# Notebook: a nanobody against Ribonuclease 3

## The target and its site

The target was Ribonuclease 3 from Bacillota, an enzyme that cuts double-stranded RNA; the sequence used may be one domain of it. The binder was a nanobody, numbered here sequentially along its chain, not by an antibody scheme. Every structure and every binding outcome below was computed; none was measured at the bench.

Target sequence: MRLKGGQFKLSCKEAVELLEALGWPVQNEALYQEALTHSSYAYEQESLGSNERLEFLGDAVLELVISEYFFKAFLHDSEGKLSLMRHNVVNEKSLAQIAREINLGTYLKLGKGEMQSGGAEKSSVLADALEALIGALFLDLGYQAASSLIIALFKPILAAVERGDIPLLDYKTMLQETCQSRIGKNPVYRITAEFGPPHDKTFQAVVKLDNKVIGTGMGKSKKDAEQSAAQAAWESLEF

Starting binder sequence: DVQLQASGGGSVQAGGSLRLSCVASQNISNIITLGWYRQVPGSQRERVALIMSDYIYYAGSVEGRFTISRDNAKNSIYLQMNNLKPEDSAVYYCRAFSGKEYWGQGTQVTVSS

A model of the two together, with the target as the first chain:
């Protein structure tokens, strides 16, 4: 139940409370109110303001900020390595984690049905709202200020990726998606060799596309070898 | 949990300077927002200066006179307060935000006319 007018709200906190907690120098509060308004709420209120367009913008802003950060920080790493590091930051799991760290769900305006199904805790809802918030920040303060604030917000994840502590995304999955979307074909893996004693084996794998080997890898399990082969292929592919 | 210890307050005449220090119990390099607030009895706390990565915010009333800085190696933040005015008299609190708010115990600054 929601109380309006001069009464205290029981279902969510106001956008301004989040901005004050973060310490963000807000100029246009309405942008952030819109960023925290889920489409289910806008639909139930028959209003036109929901966060989808801000999410669209925020996705691009976040991609650019993180790309620029890694570009400057890792001068000697290949484009493939930079792309992988960025992907480990700019993904639903990481965005939802950051959103939970700042309790973003308590500030979301959700429709009754979405709220009852646990929408304030869903990774997709949280990630989309965080991107919308980033879009609002960019529109409100411009790129330089937004970039600095986004880096501050993402620092724990950025630090973990830089140390190698965050599990990287599955190279096999990334390679499959790229090959399927661009040329309509799937890579195929094969274990080509095993080395070492039974309790400490090393495996060799290849990955093929159109019956051509496009990557070779080694690992302590067949799965690890295949991931290594996928990584080699990913880093060498040009589309 | 982050514990914060603020120090460096005291009494000074108008036009004088003070430097506040705040030492954190944990590594501050990954904290989202660090900074200083102040409170006059009977009023709400107000933002004075904040650091968010490379972004620094100053309240309009202190801009140009106060400088916030940090030293990650010492887990410390500082507030250099120059050209102090009687209206700067308050209890100054350091604050860290990283999902939760963490506050220091405050340090009194008193500026005489």
């Amino acid at each position: 139940m929601r109380l309006k007018g001069g009464q205290f709200k029981l279902s969510c906190k106001e956008a301004v409370e989040l901005l004050e907690a973060l310490g963000w120098p807000v100029q246009n509060e309405a942008l952030y109110q819109e960023a925290l308004t889920h489409s289910s709420y806008a639909y139930e209120q028959e209003s036109l303001g929901s966060n989808e367009r801000l999410e669209f913008l925020g996705d691009a802003v976040l991609e650019l900020v993180i790309s620029e950060y890694f570009f400057k920080a890792f001068l000697h790493d290949s484009e493939g390595k930079l792309s992988l590091m960025r992907h480990n930051v700019v993904n639903e799991k990481s965005l939802a984690q950051i959103a939970r760290e700042i309790n973003l769900g308590t500030y979301l305006k959700l429709g009754k049905g979405e709220m009852q199904s646990g929408g304030a805790e869903k990774s997709s809802v949280l990630a989309d709202a965080l991107e919308a918030l980033i879009g609002a920040l960019f529109l409100d303060l411009g790129y330089q200020a937004a970039s600095s604030l986004i880096i501050a917000l993402f620092k724990p994840i950025l630090a973990a990726v830089e140390r190698g502590d965050i599990p990287l995304l599955d190279y096999k999955t990334m390679l499959q998606e790229t090959c399927q979307s661009r040329i309509g074909k799937n890579p195929v893996y094969r274990i080509t060799a095993e080395f070492g004693p039974p309790h400490d084996k090393t495996f060799q794998a290849v990955v093929k596309l159109d019956n051509k080997v496009i990557g070779t890898g080694m690992g302590k399990s067949k799965k690890d070898a295949e991931q290594s082969a996928a990584q080699a292929a990913w880093e060498s592919l040009e589309f | 949990d982050v514990q914060l210890q603020a120090s460096g307050g005291g009494s000074v005449q108008a036009g004088g300077s003070l430097r506040l220090s705040c030492v954190a119990s944990q590594n501050i390099s990954n904290i989202i927002t660090l900074g200083w607030y102040r409170q006059v009895p009977g009023s709400q706390r107000e933002r004075v200066a904040l650091i968010m990565s490379d972004y620094i915010y100053y309240a309009g009333s202190v801009e140009g006179r106060f400088t916030i800085s940090r030293d990650n190696a010492k887990n410390s933040i500082y507030l250099q307060m120059n050209n102090l005015k009687p209206e700067d008299s308050a209890v100054y609190y350091c604050r860290a935000f990283s999902g939760k708010e963490y506050w220091g115990q405050g340090t009194q600054v008193t500026v005489s006319s």

The site was mostly helical. One part was the target's E20, A21 and L22, leading into a loop of G23, W24 and P25. Another ran from L141 through A145, S148, L149, A152 and L153 to K155 and P156. A third held I98, E101 and I102. Much of this surface was greasy, with charge at E20, E101 and K155.

In the starting model, the binder's CDR1 met L22, L153 and K155, its CDR2 lay over G23, P25 and the A145 to A152 helix, and its CDR3 covered A21 and L22. Each candidate below was compared with the parent sequence, meaning the best design up to that point.

## CDR1 and the far end of CDR3

The first candidate carried I32G in CDR1 and G99T in CDR3. In the parent sequence, I32 rested against the target's L153, while G99 made only slight contact with E101, I102 and N103. Of the two, the predicted better binder was the parent sequence, by a wide margin, and it was kept. The variant's interface could not be placed with confidence. Glycine has no side chain to offer L153, which may account for part of the loss; the share due to G99T is unknown.

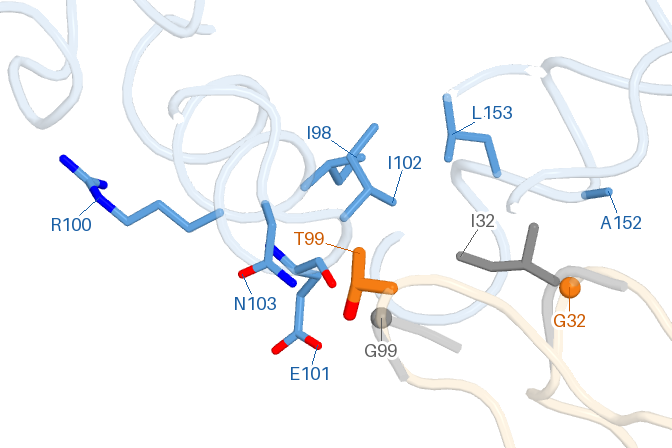
I32G and G99T laid onto the earlier design's pose, near the target's L153, E101 and I102, with old side chains gray, new ones orange and target residues blue. Throughout, dashed lines are the polar contacts of just the one model drawn; the description keeps to bonds found in a majority of the models.

The next candidate joined L50A in CDR2 to G99F in CDR3. L50 had sat against the target's G23, and G99 still made its slight contacts. This form was predicted to grip the target more tightly, by a clear step, and became the parent sequence. F99 now lay against E101, I102 and P156. A50 held no steady contact, but the binder's R47 reached G23, and I32 gained P156. A large aromatic ring suits the greasy I102 and P156, a likely reason for the gain, though L50A was not tested apart.

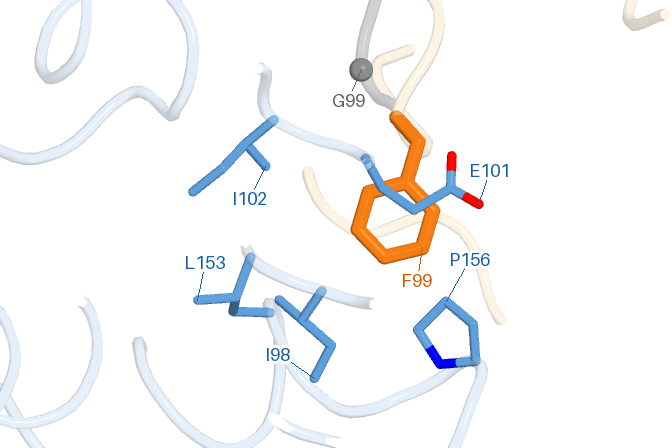
G99F, with the target's E101, I102 and P156 among the residues drawn.

A third candidate returned to CDR1 with N30S and I32A. N30 had touched the target's K155, and I32 now spanned A152, L153 and P156. The model predicted a much weaker interface with the target, so neither substitution was carried forward. No reliable contacts remained to read. Alanine keeps little of isoleucine's greasy bulk, a plausible cause, but N30S changed too and cannot be excluded.

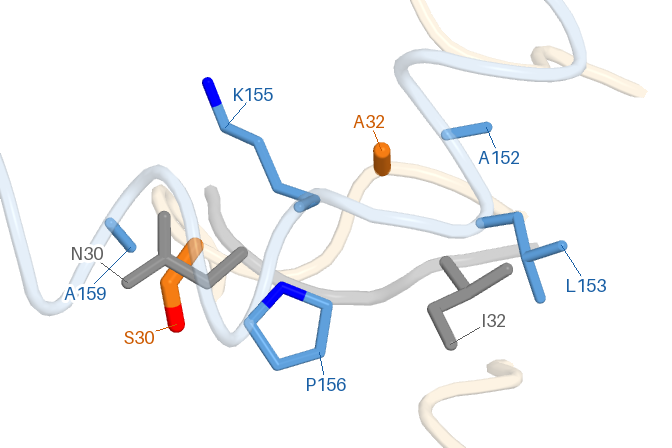
N30S and I32A, near the target's K155, A152 and L153.

## The middle of CDR2 and the body of CDR3

The following candidate paired D54T in CDR2 with S98Y in CDR3. Both old residues sat at the margin: D54 brushed the target's S148, and S98 brushed P156. When evaluated, this binder was predicted to bind far more weakly than the parent sequence, which stood. Its pose was not trustworthy. Such light contacts do not explain so large a loss, and the pair leaves open which substitution mattered.

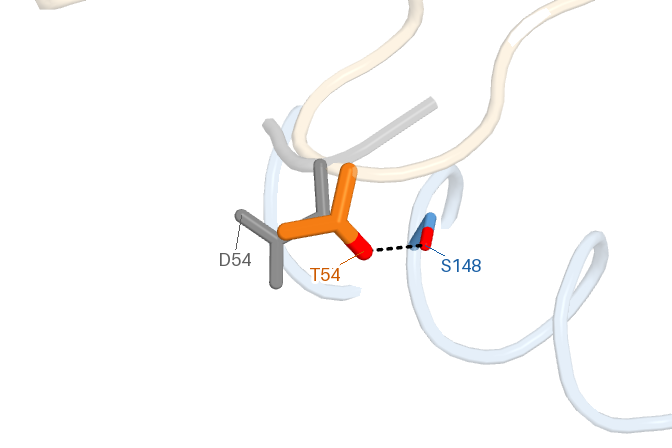
D54T, beside the target's S148.

Another candidate changed D54 again, this time to glutamine, together with M52F. M52 had lain against the target's G23 and L149. The predicted better binder of the two was the parent sequence, again by a large margin, so it was retained. The model gave no dependable contacts for F52 or Q54. Phenylalanine is greasy like methionine but rigid and bulkier, so it may have fitted poorly; the loss of aspartate's charge is an equally open explanation.

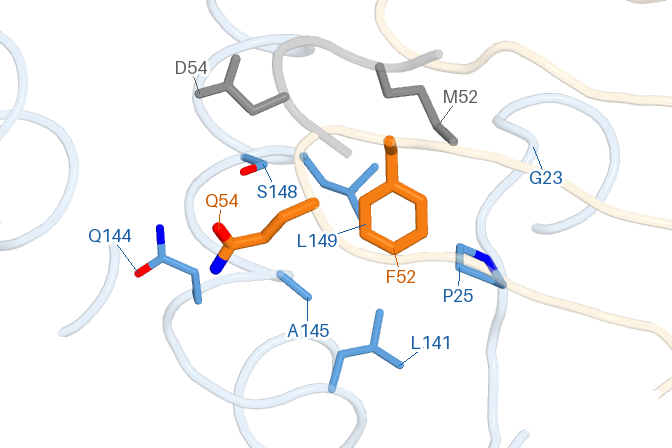
M52F and D54Q, near the target's G23, S148 and L149.

Attention then passed to CDR3, with R95E and F97T. The side chain of R95 had formed a hydrogen bond to the backbone of the target's A21, and F97 had covered L22. The double variant was predicted to grip the target far less tightly and was dropped. Its interface was not confidently modelled. R95E reverses a charge and F97T removes an aromatic ring, so either could have been costly.

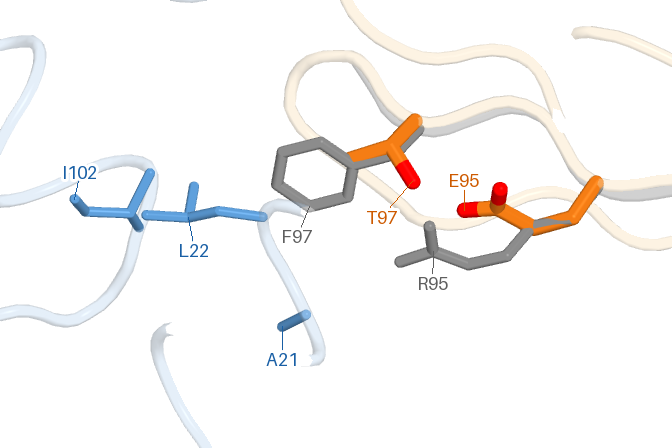
R95E and F97T laid onto the earlier design's pose, near the target's A21 and L22.

Position 97 came up again with F97Y, alongside S98N. F97 covered L22, while S98 had only a light touch on P156. The model predicted a stronger interface with the target, a plain improvement, and both substitutions entered the parent sequence. Yet Y97 still covered L22 and N98 still only grazed P156. The contacts therefore do not explain the gain. Tyrosine keeps the aromatic ring and adds a polar hydroxyl, but the two changes were never separated.

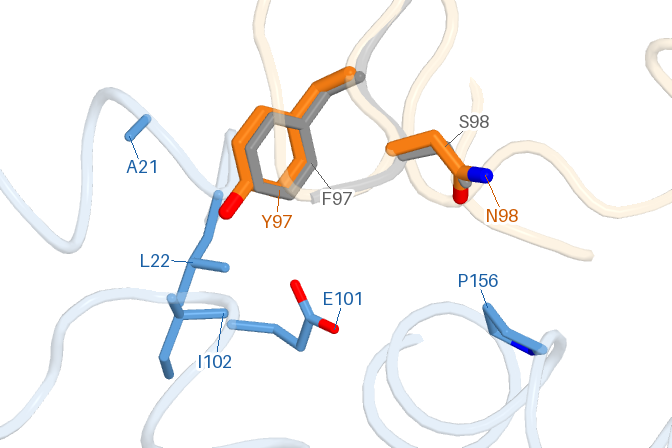
F97Y and S98N, near the target's L22 and P156.

## T33, R95 and their neighbours

The next candidate held T33I in CDR1 and Y57F in CDR2. T33's side chain had made a hydrogen bond to the backbone of the target's L22, and Y57 had grazed P25. Evaluated against the parent sequence, it was predicted to bind much more weakly, and the parent remained. Here the model did show contacts: I33 lay on L22, F57 settled on P25, and Y55 reached Q144. In exchange, I32 lost P156, M52 lost G23 and S53 lost A152. Isoleucine's side chain cannot hydrogen-bond, which probably contributed, and the new greasy contacts did not make up for the losses.

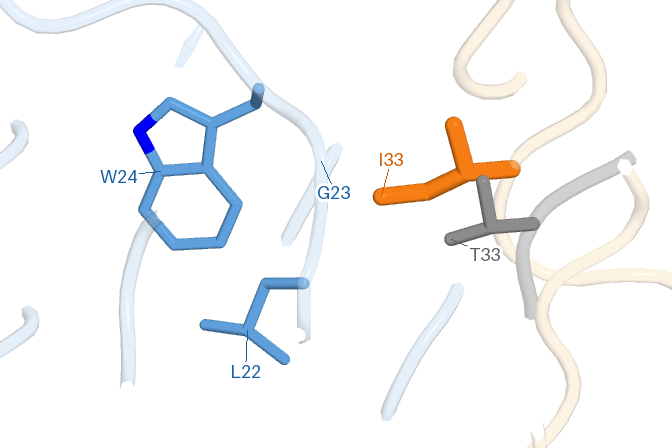
T33I, near the target's L22 and G23.

Then came D54S with Y55G, both in CDR2. D54 brushed S148, whereas Y55 was a broad contact, covering the target's P25, A145 and L149. Between the two, the parent sequence was predicted to be the better binder by far, and it stayed in place. No confident interface was left. Glycine removes the whole tyrosine side chain, the more obvious suspect, though D54S may have added to the damage.

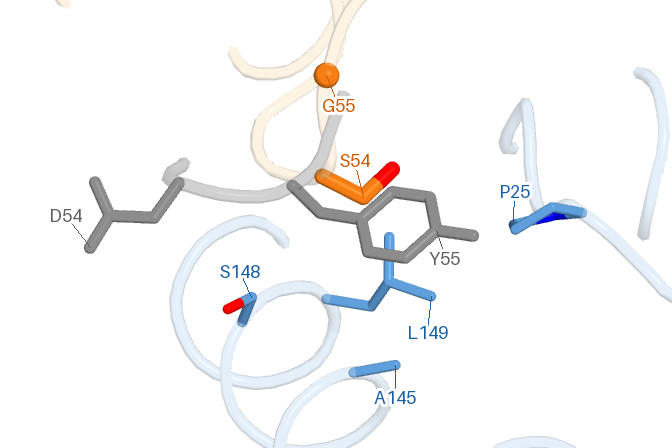
D54S and Y55G, near the target's P25, A145 and L149.

T33 was varied again, now to valine, together with Y97G. T33 supplied the hydrogen bond to L22's backbone, and Y97 covered L22's side chain, so both substitutions bore on the same target residue. This form was predicted to hold the target far less tightly and was set aside. The model could not settle on its contacts. Valine is close to threonine in size but lacks the hydroxyl, and glycine lacks the ring; both losses may have counted.

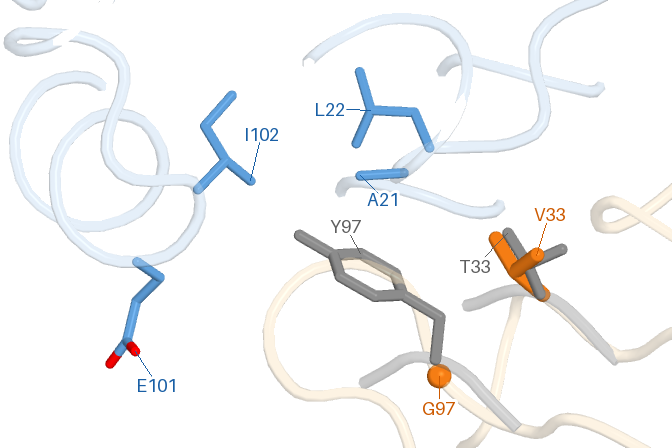
T33V and Y97G laid onto the earlier design's pose, near the target's L22.

A further candidate combined R95V with Y97F. R95 still made its hydrogen bond to A21's backbone, and Y97 lay over L22. The model predicted a severely weakened interface with the target, and the parent sequence was unchanged. The variant's contacts were not reliable. Phenylalanine had already served at 97 in an earlier parent, so suspicion leans towards R95V, which removes both the charge and the hydrogen-bonding ability of arginine. The pair does not prove it.

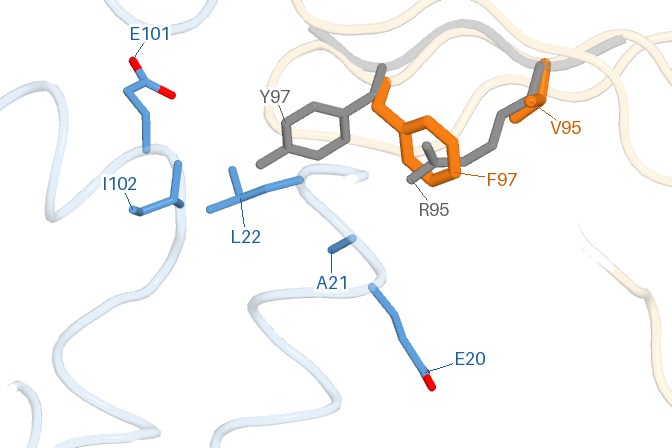
R95V and Y97F laid onto the earlier design's pose, near the target's A21 and L22.

R95 was next replaced by asparagine, with S29G in CDR1. S29 only skimmed the target's K155; R95 made the same hydrogen bond as before. On evaluation, this binder was predicted to be far weaker than the parent sequence, which was kept. Again no firm pose emerged. Asparagine is polar, but shorter than arginine and uncharged, so polarity alone may not be enough at 95. S29G remains a lesser, untested possibility.

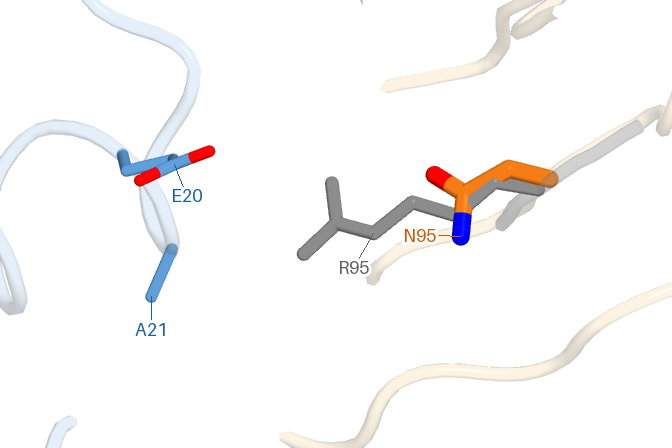
R95N, near the target's E20 and A21.

## The aromatic side chains and the CDR2 edge

The candidate after that carried Y55F and F99A. Y55 covered P25, A145 and L149, and F99 lay on E101, I102 and P156. The parent sequence was predicted to be much the better binder of the two, and it held its place. F55 kept all three of tyrosine's contacts, while A99 had only faint contact with E101 and N103. I32 also lost A152 and P156, and R47 lost G23, though Y97 gained A21. The small alanine at 99 is thus the likelier culprit, without clearing the loss of tyrosine's hydroxyl.

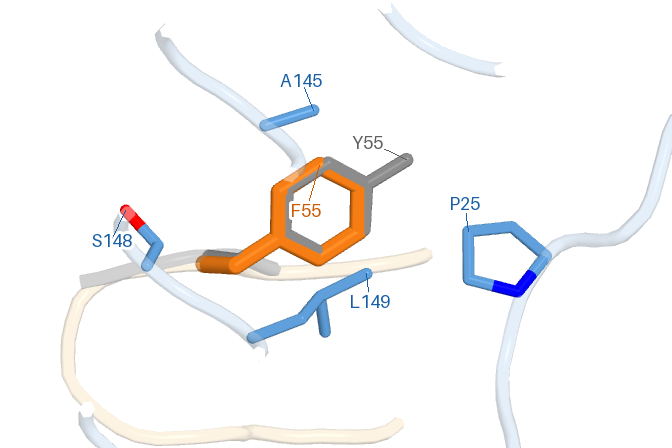
Y55F, near the target's P25, A145 and L149.

Y55E and Y57H followed. Y55 made its usual broad contact, and Y57 only grazed P25. The variant was predicted to grip the target far less tightly and went no further. The model lost a confident interface. Glutamate puts a negative charge where tyrosine had met the greasy P25, A145 and L149, a poor match in principle, though Y57H was altered at the same time.

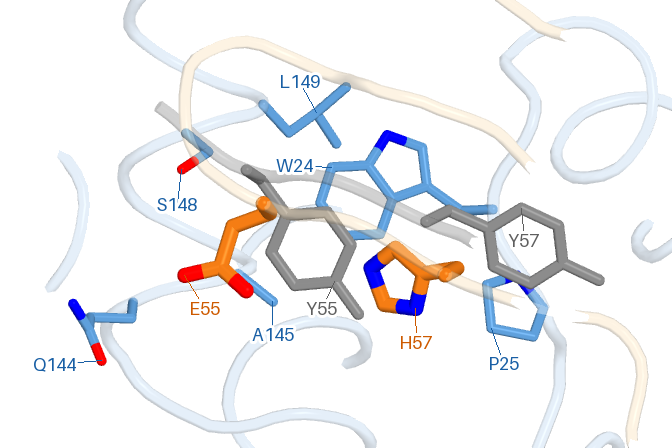
Y55E and Y57H, near the target's P25, A145 and L149.

Histidine was then placed at two CDR3 positions, Y97H and F99H. The old rings covered L22 at one end and E101, I102 and P156 at the other. The model predicted a far weaker interface with the target, leaving the parent sequence as it was. No contacts could be trusted. Histidine is aromatic but smaller and more polar than phenylalanine, which may suit I102 and P156 poorly; the share of each substitution is unresolved.

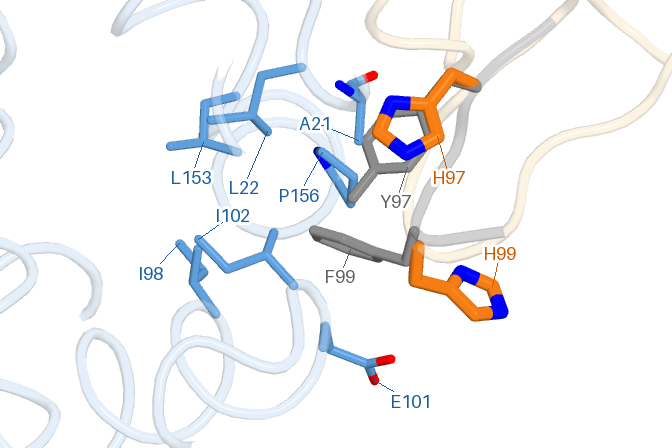
Y97H and F99H laid onto the earlier design's pose, near the target's L22, I102 and P156.

Another CDR2 pair was S53F and Y55H. S53 sat against the target's A152, beside the broad contact of Y55. When evaluated, this binder was predicted to bind far more weakly than the parent sequence, so neither change was kept. The interface was again not confidently placed. Phenylalanine is far larger than serine and may have crowded the helix, while histidine offers less greasy surface than tyrosine.

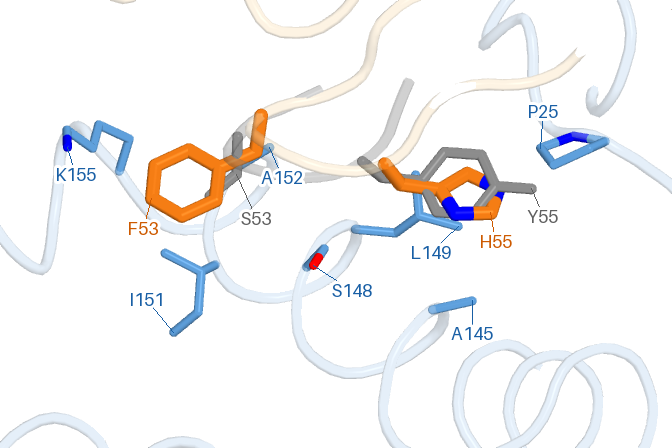
S53F and Y55H, near the target's A152, A145 and L149.

The last candidate had M52V and Y57S. M52 touched G23 and L149; Y57 grazed P25. Of the two, the variant was predicted to be the better binder, by a clear step, and it became the parent sequence. V52 met W24 and L149, and S57 now rested on P25. T33 gained contact with L22 and G23, and R47 formed a salt bridge with the target's E20. I32 lost P156 and S53 lost A152. The new pairing of opposite charges may have helped, but neither substitution was isolated.

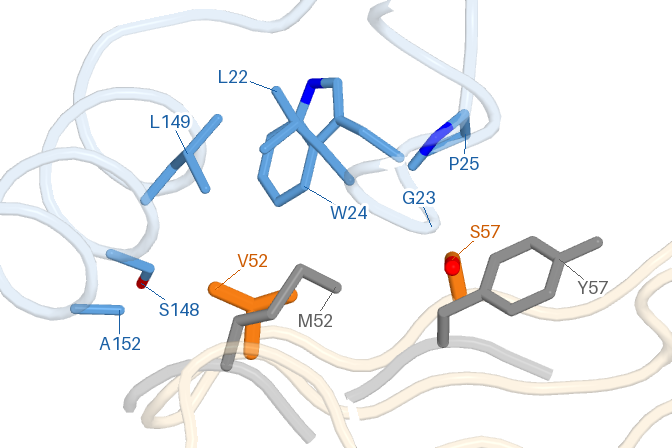
M52V and Y57S, near the target's W24, P25 and L149.

That candidate was the overall best, predicted to bind far better than the starting design. It differs from the start by L50A, M52V, Y57S, F97Y, S98N and G99F.

Final binder sequence: DVQLQASGGGSVQAGGSLRLSCVASQNISNIITLGWYRQVPGSQRERVAAIVSDYISYAGSVEGRFTISRDNAKNSIYLQMNNLKPEDSAVYYCRAYNFKEYWGQGTQVTVSS

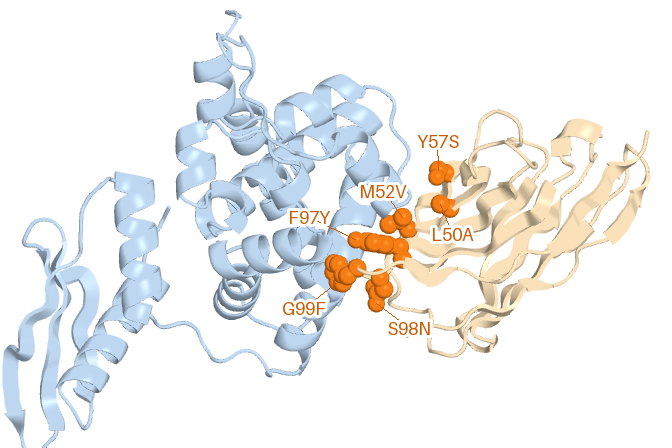
The whole final complex, target pale blue and binder pale orange, with the side chains that differ from the start as orange spheres.

## What this site wants from a binder

The predictions favor a greasy, branched side chain at 32, against the target's A152 and L153; glycine and alanine both appeared in much weaker candidates. They favor threonine at 33, where its hydrogen bond to L22's backbone accompanies contact with L22 and G23. Isoleucine and valine, which cannot make that bond, both came with large losses.

At 95, arginine is the clear preference: glutamate, valine and asparagine all featured in far weaker predictions. At 97, an aromatic ring over L22 looks useful, and tyrosine is the choice in the final design. At 99, a large greasy ring suits I102, and threonine, alanine and histidine fared badly.

In CDR2, tyrosine at 55 is favored, now against W24 and A145; glycine, phenylalanine, glutamate and histidine all came with heavy losses. Valine at 52 and serine at 57 work together in the final model. D54 is best left alone, since threonine, glutamine and serine all accompanied large losses, though its slight contacts do not say why. Arginine at 47 is worth keeping for its salt bridge with E20.

What to avoid, on these predictions, is trimming the greasy contacts, placing charge at 55, or giving up the hydrogen bonds from 33 and 95. Every candidate changed two positions at once, so these preferences are patterns across pairs, and single substitutions would be the way to test them.